Scientist: What surface does this minibinder cover?

Colleague: A patch of loops and a few helical residues on a protein-glutamate methylesterase from Entotheonella, mixing hydrophobic side chains with glycines whose backbones can form hydrogen bonds.

Scientist: Here is the target: MDGRIIAIGCSTGGPRALKTIIPYLPADFPAAILVVQHMKKLHTQQLAMQLDRLSHLEVKEAEAGDRILAGRVLLAPGGMHMVAGMGKRVTLLDTDPVNFVKPSVDVLFESVATVYGERSIGVVLTGIGHDGAEGARLIRTAGGRVIAEDQSTCVIFGMPKAVIDDKLAHEIQPLQHIAPRLKSLTKPQQ

And the starting binder: MTKEEFDRLVKIAVEAAKKGEYEEAFKAAIKAEEGVPPELTRTKSYEILKDVLDEIAEKLGLQ

Here is the predicted structure of the unmutated complex.
Amino acid sequence: MDGRIIAIGCSTGGPRALKTIIPYLPADFPAAILVVQHMKKLHTQQLAMQLDRLSHLEVKEAEAGDRILAGRVLLAPGGMHMVAGMGKRVTLLDTDPVNFVKPSVDVLFESVATVYGERSIGVVLTGIGHDGAEGARLIRTAGGRVIAEDQSTCVIFGMPKAVIDDKLAHEIQPLQHIAPRLKSLTKPQQ
Amino acid sequence: MTKEEFDRLVKIAVEAAKKGEYEEAFKAAIKAEEGVPPELTRTKSYEILKDVLDEIAEKLGLQ
């Protein structure tokens, strides 16, 4: 079966949350990961470098046309929206902010739902506001799976709360459980 | 929460952060976020709240 895609959205507290997930994924992780962290332009490159240093996976700030590959993590650059495009490559869009943020989790999640359908897994972590809730709805409607970070581990229980309150989460998981769940959900099926 | 109360909490958070009083800034900012009605999330004050929360979280080691 064609591989699953994981899309992760986060804001305040997100860098710490990502460091609790991405480094725990094995080098042979069978899924690609696309990440939106609400962060300003110059900081997203630094975050990607930090995660890459800590991880078994390749982690980089996305560039237009980057391939979406198992074992690769692409972090949306601050100041641009990132979408999963046809042909398993990302596209960067310099369009208006969505939910007053750029990159927006909703923009990423909508694209992943459209391109990957039931193979999509949306993960919404700590953050202010509600960016990601509409995208999570689209992932769920496409037959994908939605995980929200549990309140007990959030720095800001905003973005996950919006997903949970709208009854969009299939799973509500404390941060330390998320990497194990992603490993389980992406195992090849016979 | 009213617009006036929201704007006041955001201002308190910003001013406390400028003074380096990050625990107090965080308390005010969280109260603003938890109480903000949906119609105020499209305002300039909300963008300011977002920015100051990221700064506060960094200073408190939560980022």
């Amino acid at each position: 079966m064609d591989g699953r895609i994981i899309a992760i959205g986060c804001s305040t507290g997100g860098p710490r949350a990502l460091k609790t997930i991405i480094p725990y994924l094995p080098a042979d992780f069978p899924a690609a990961i696309l990440v939106v962290q609400h962060m300003k332009k110059l900081h997203t490159q630094q975050l990607a470098m930090q995660l890459d240093r800590l991880s078994h996976l390749e982690v980089k700030e996305a560039e237009a046309g980057d391939r979406i590959l198992a074992g690769r993590v692409l972090l949306a650059p601050g100041g641009m929206h990132m979408v999963a495009g046809m042909g398993k490559r990302v596209t960067l869009l310099d369009t208006d902010p969505v939910n007053f943020v750029k990159p927006s989790v909703d923009v990423l999640f909508e694209s992943v739902a459209t391109v990957y359908g039931e193979r999509s897994i949306g993960v919404v972590l700590t953050g202010i506001g509600h960016d990601g809730a509409e995208g999570a709805r689209l992932i769920r409607t496409a037959g994908g799976r939605v995980i929200a970070e549990d309140q007990s581990t959030c720095v800001i229980f905003g973005m996950p709360k919006a997903v949970i309150d709208d009854k969009l989460a299939h799973e509500i998981q404390p941060l330390q459980h998320i990497a194990p769940r992603l490993k389980s959900l992406t195992k090849p099926q016979q | 929460m009213t617009k006036e109360e929201f704007d006041r909490l955001v201002k308190i958070a910003v001013e406390a952060a400028k003074k380096g009083e990050y625990e107090e800034a965080f308390k005010a900012a969280i109260k603003a976020e938890e109480g903000v009605p949906p119609e105020l999330t499209r305002t300039k004050s909300y963008e300011i709240l977002k920015d100051v929360l990221d700064e506060i979280a960094e200073k408190l080691g939560l980022q």

Colleague: The structures and binding effects, however plausible, are computed rather than measured.

Scientist: What does swapping the binder's lysine 50 to leucine, in helix 4, do?

Colleague: It is predicted to diminish binding sharply. Lys50 lies against the target's Ile128, while the variant has no reliable placement. Perhaps this spot needs a long chain with a charged tip.

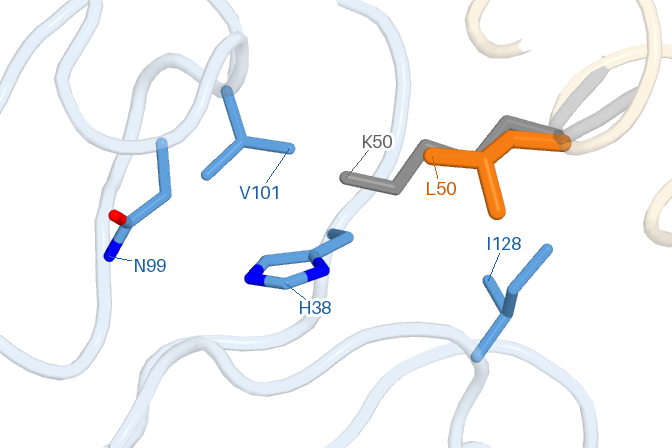
Lysine 50 to leucine, overlaid on the earlier pose, with the old side chain gray, the new orange, and target His38, Asn99, Val101 and Ile128 blue. These views use one predicted model apiece and draw its polar contacts as dashes; some don't hold up in repeat predictions, and the text doesn't count them.

Scientist: And isoleucine 30 to arginine, in helix 2?

Colleague: The modelled interface improves, making this the baseline. Ile30 only grazes the target's Ile156, whereas arginine rests against it, probably thanks to its longer reach.

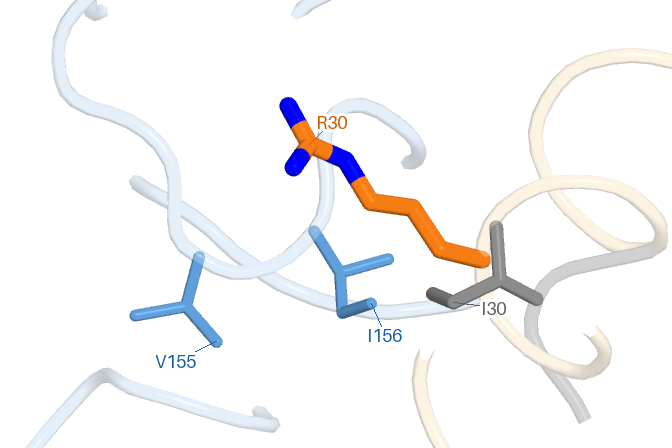
Isoleucine 30 to arginine, beside target Val155 and Ile156.

Scientist: What about leucine 53 to alanine, in helix 4?

Colleague: It scores level with the baseline, so leucine stays. Leu53 touches target Ile128 and Ile156; alanine keeps only Ile128, and binder Arg30 also loses Ile156. New contacts with target Gly129 and Pro15 may compensate.

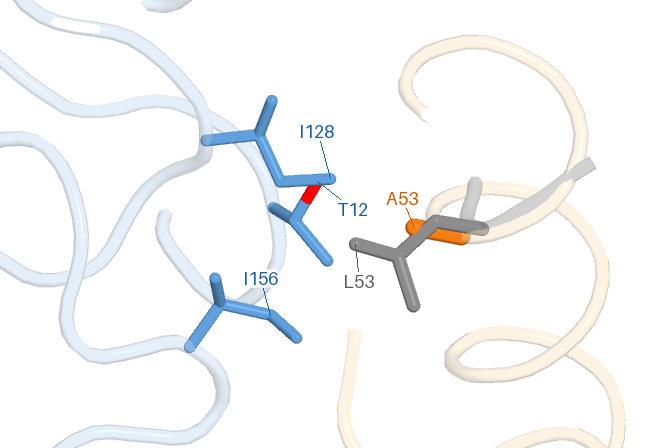
Leucine 53 to alanine, with target Thr12, Ile128 and Ile156.

Scientist: Glutamate 34 to leucine in helix 2, together with aspartate 54 to proline in helix 4?

Colleague: The predicted effect is strongly negative, with no dependable pose. Glu34 only skims the target, while Asp54 hydrogen-bonds to target Thr12. Proline would remove that bond and could distort the helix, though neither swap is isolated here.

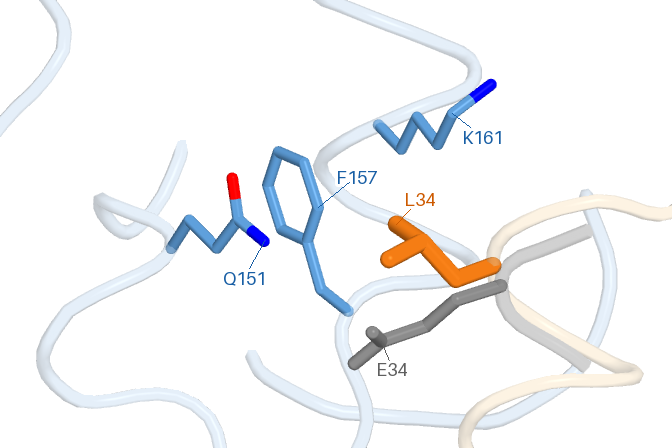
Glutamate 34 to leucine, near target Gln151, Phe157 and Lys161.

Scientist: How does glutamine 63 to asparagine fare, at the binder's tip?

Colleague: Predicted binding is about unchanged, and glutamine stays. Both amides bond to the target's Gly13 backbone. The variant adds packing against target Pro15 and Phe157 but loses the bond to Thr12, possibly an even trade.

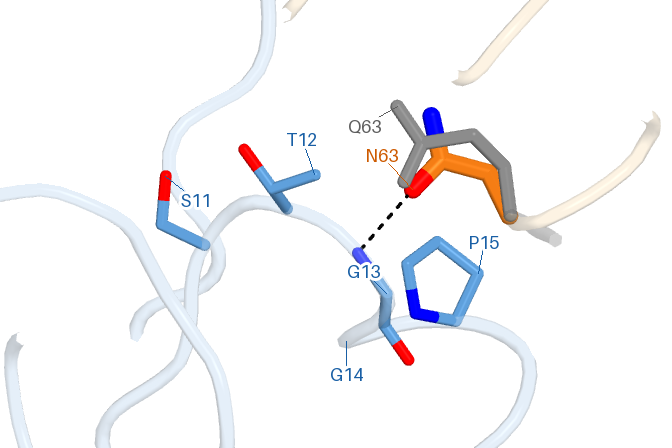
Glutamine 63 to asparagine, alongside target Ser11 through Pro15.

Scientist: And next door in that tail, leucine 62 to valine?

Colleague: That is predicted to destabilize the complex severely. Leu62 leans on target Val155, and with valine the binder's position becomes uncertain. The shorter branch may fail to reach its hydrophobic partner.

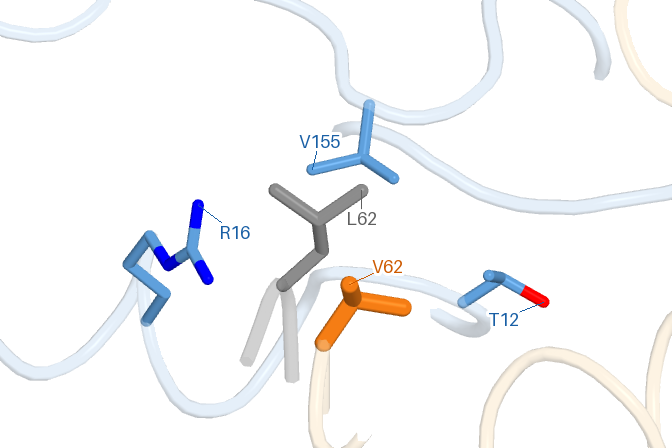
Leucine 62 to valine, with target Thr12, Arg16 and Val155.

Scientist: What happens with tyrosine 46 to phenylalanine, in helix 4?

Colleague: It is predicted to boost binding and carries forward. The ring still meets target Ile128, although Tyr46 and binder Glu33 both give up hydrogen bonds to target Gly129. A less polar ring may suit this spot, but the contacts don't clearly explain the gain.

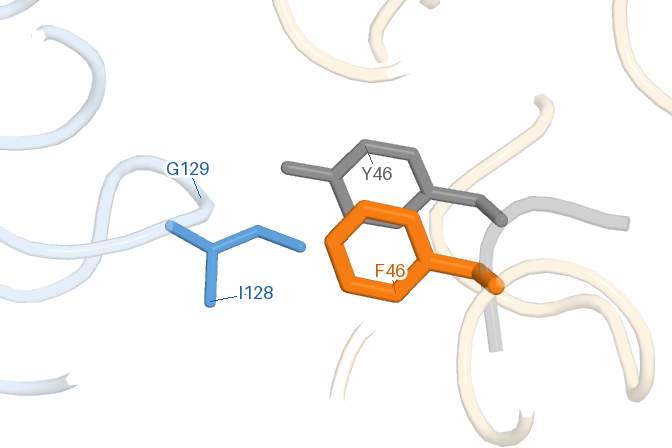
Tyrosine 46 to phenylalanine, beside target Ile128 and Gly129.

Scientist: Then phenylalanine 46 to leucine?

Colleague: This variant scores below the baseline. Leucine keeps target Ile128 and adds Gly129, while contacts appear elsewhere with target His130 and His38. Touching more residues doesn't help here; perhaps a flat ring fits better.

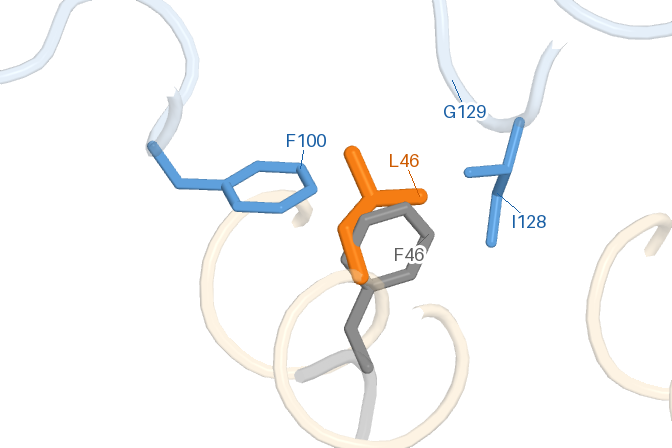
Phenylalanine 46 to leucine, with target Phe100, Ile128 and Gly129.

Scientist: Suppose lysine 50 to arginine accompanies glutamine 63 to asparagine?

Colleague: The pair is predicted to stabilize the complex, and both are kept. Arg50 preserves the positive charge and the contact with target Ile128. Asn63 holds target Gly13 and Pro15 but loses a backbone bond to Arg16. Elsewhere, binder Glu33 regains its bond and Asp54 loses its own. Asparagine alone is neutral on an earlier baseline, which suggests, without proving, that arginine contributes.

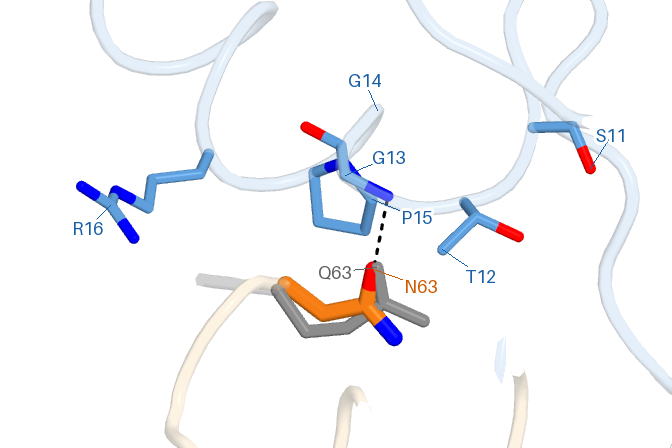
Glutamine 63 to asparagine, alongside target Ser11 through Arg16.

Scientist: What of glutamate 34 to threonine?

Colleague: The predicted effect is neutral, so glutamate remains. In this baseline, Glu34 touches target Phe157 and bonds to its backbone; threonine merely brushes target Lys161. Those glutamate contacts therefore seem dispensable.

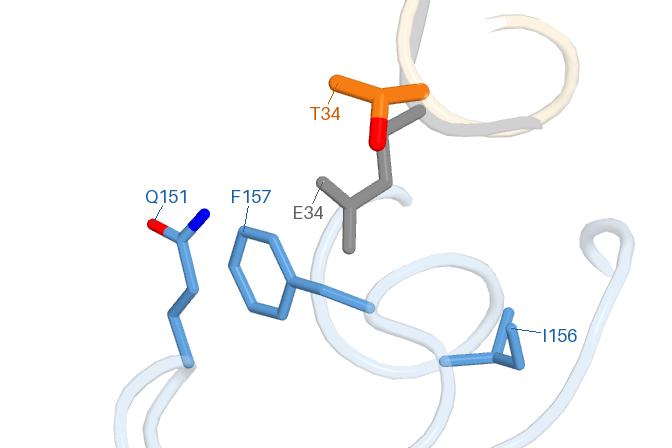
Glutamate 34 to threonine, near target Gln151, Ile156 and Phe157.

Scientist: And phenylalanine 26 to leucine, in helix 2?

Colleague: It scores above the baseline and replaces it. Phe26 covers target Val155 and Ile156, while leucine hardly reaches Ile156. However, binder Arg30 trades its packing for a hydrogen bond to Val155's backbone, and Asp54 bonds to target Thr12 again. Less bulk may let these polar groups settle.

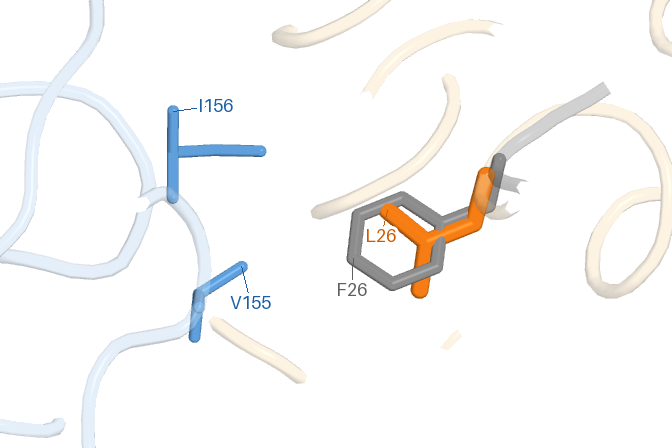
Phenylalanine 26 to leucine, beside target Val155 and Ile156.

Scientist: How about phenylalanine 46 to lysine?

Colleague: The modelled interface deteriorates. Lysine still meets target Ile128, and helix 2 gains packing, but the bond to target Thr12 disappears. A flexible, charged chain is probably a poor substitute for a nonpolar ring here.

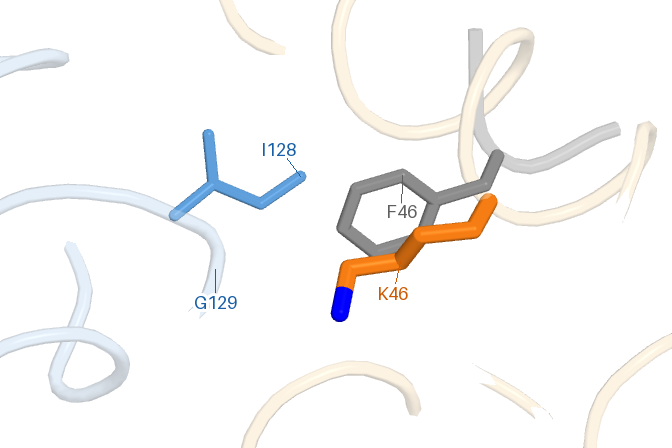
Phenylalanine 46 to lysine, with target Ile128 and Gly129.

Scientist: Leucine 53 to methionine plus alanine 57 to methionine, both in helix 4?

Colleague: Together they are predicted to diminish binding greatly, leaving no trustworthy pose. In the baseline, Leu53 contacts target Ile128 and Ile156, and Ala57 just reaches target Thr12. Two longer chains may crowd this face, though either alone could be responsible.

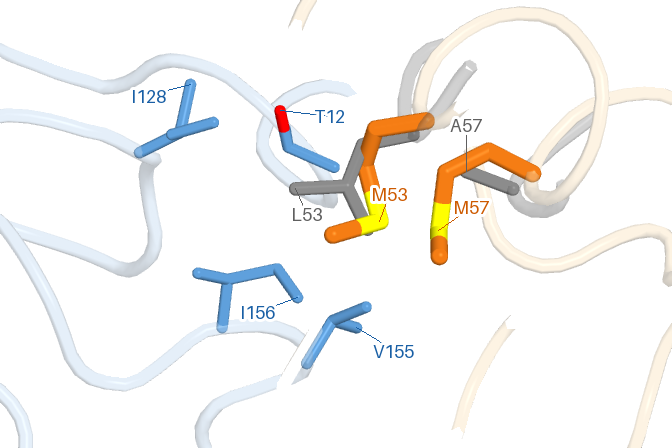
Leucine 53 and alanine 57 each to methionine, with target Thr12, Ile128, Val155 and Ile156.

Scientist: And proline 37 to serine, in a loop, with leucine 53 to alanine?

Colleague: The predicted effect is positive, and both join the baseline. Neither proline nor serine touches the target consistently, and Ala53 again keeps target Ile128 while losing Ile156. Binder Glu33 and Thr41 now reach target Gly158 and His130, respectively. A looser loop might allow that, but the baseline has changed since alanine's neutral result, so credit stays with the pair.

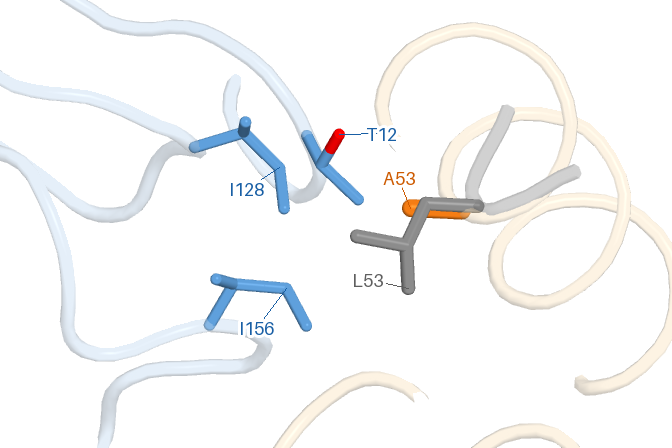
Leucine 53 to alanine, near target Thr12, Ile128 and Ile156.

Scientist: What about alanine 53 to serine?

Colleague: The variant scores about the same, and alanine stays. Ala53 sits against target Ile128, whereas serine only grazes it, Thr12 and Ile156. Close packing here appears optional.

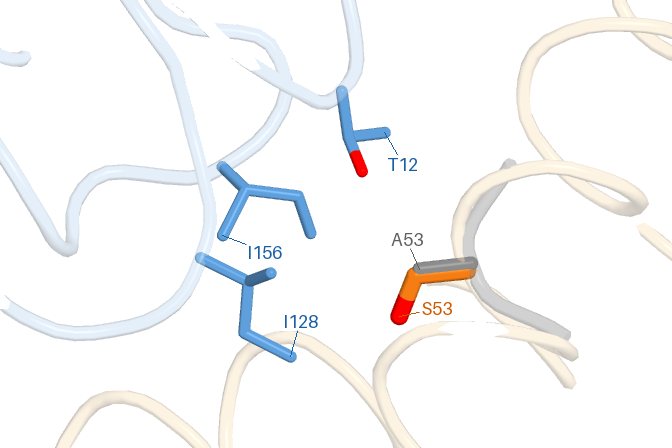
Alanine 53 to serine, with target Thr12, Ile128 and Ile156.

Scientist: Which design comes out best overall?

Colleague: The one carrying Leu26, Arg30, Ser37, Phe46, Arg50, Ala53 and Asn63. It scores far above the start, with a confidently predicted interface. Its sequence is: MTKEEFDRLVKIAVEAAKKGEYEEALKAARKAEEGVSPELTRTKSFEILRDVADEIAEKLGLN

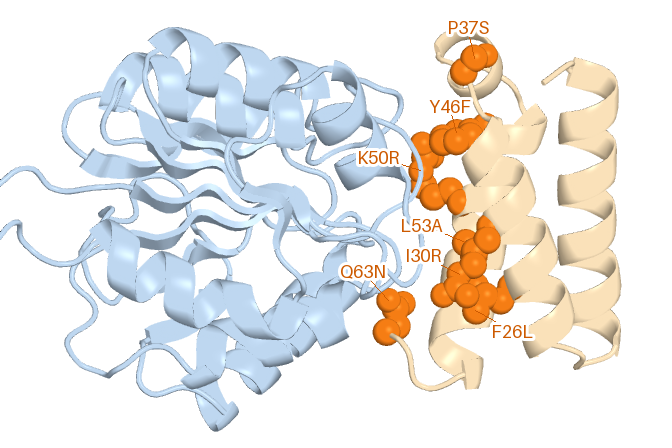
The whole final complex, with the target pale blue, the binder pale orange and side chains that differ from the start as orange spheres.

Scientist: So what does this target want from a binder?

Colleague: The predictions favor nonpolar contact around its Ile128, supplied by binder Phe46, Leu49 and Ala53, and a leucine at binder position 62 against its Val155. Phenylalanine is preferred at 46, and a long, positive side chain at 50, where arginine ends up against target Val101. Leucine beats phenylalanine at 26, and 53 can be small.

Around that core, binder Arg30, Glu33 and Asn63 hydrogen-bond to the target backbone at Val155, Gly129 and Gly13, respectively, and Asp54 bonds to target Thr12, though several of these bonds come and go.

The predictions argue against leucine at binder position 50, valine at 62, and leucine or lysine at 46. They also disfavor Leu34 combined with Pro54, and paired methionines at 53 and 57.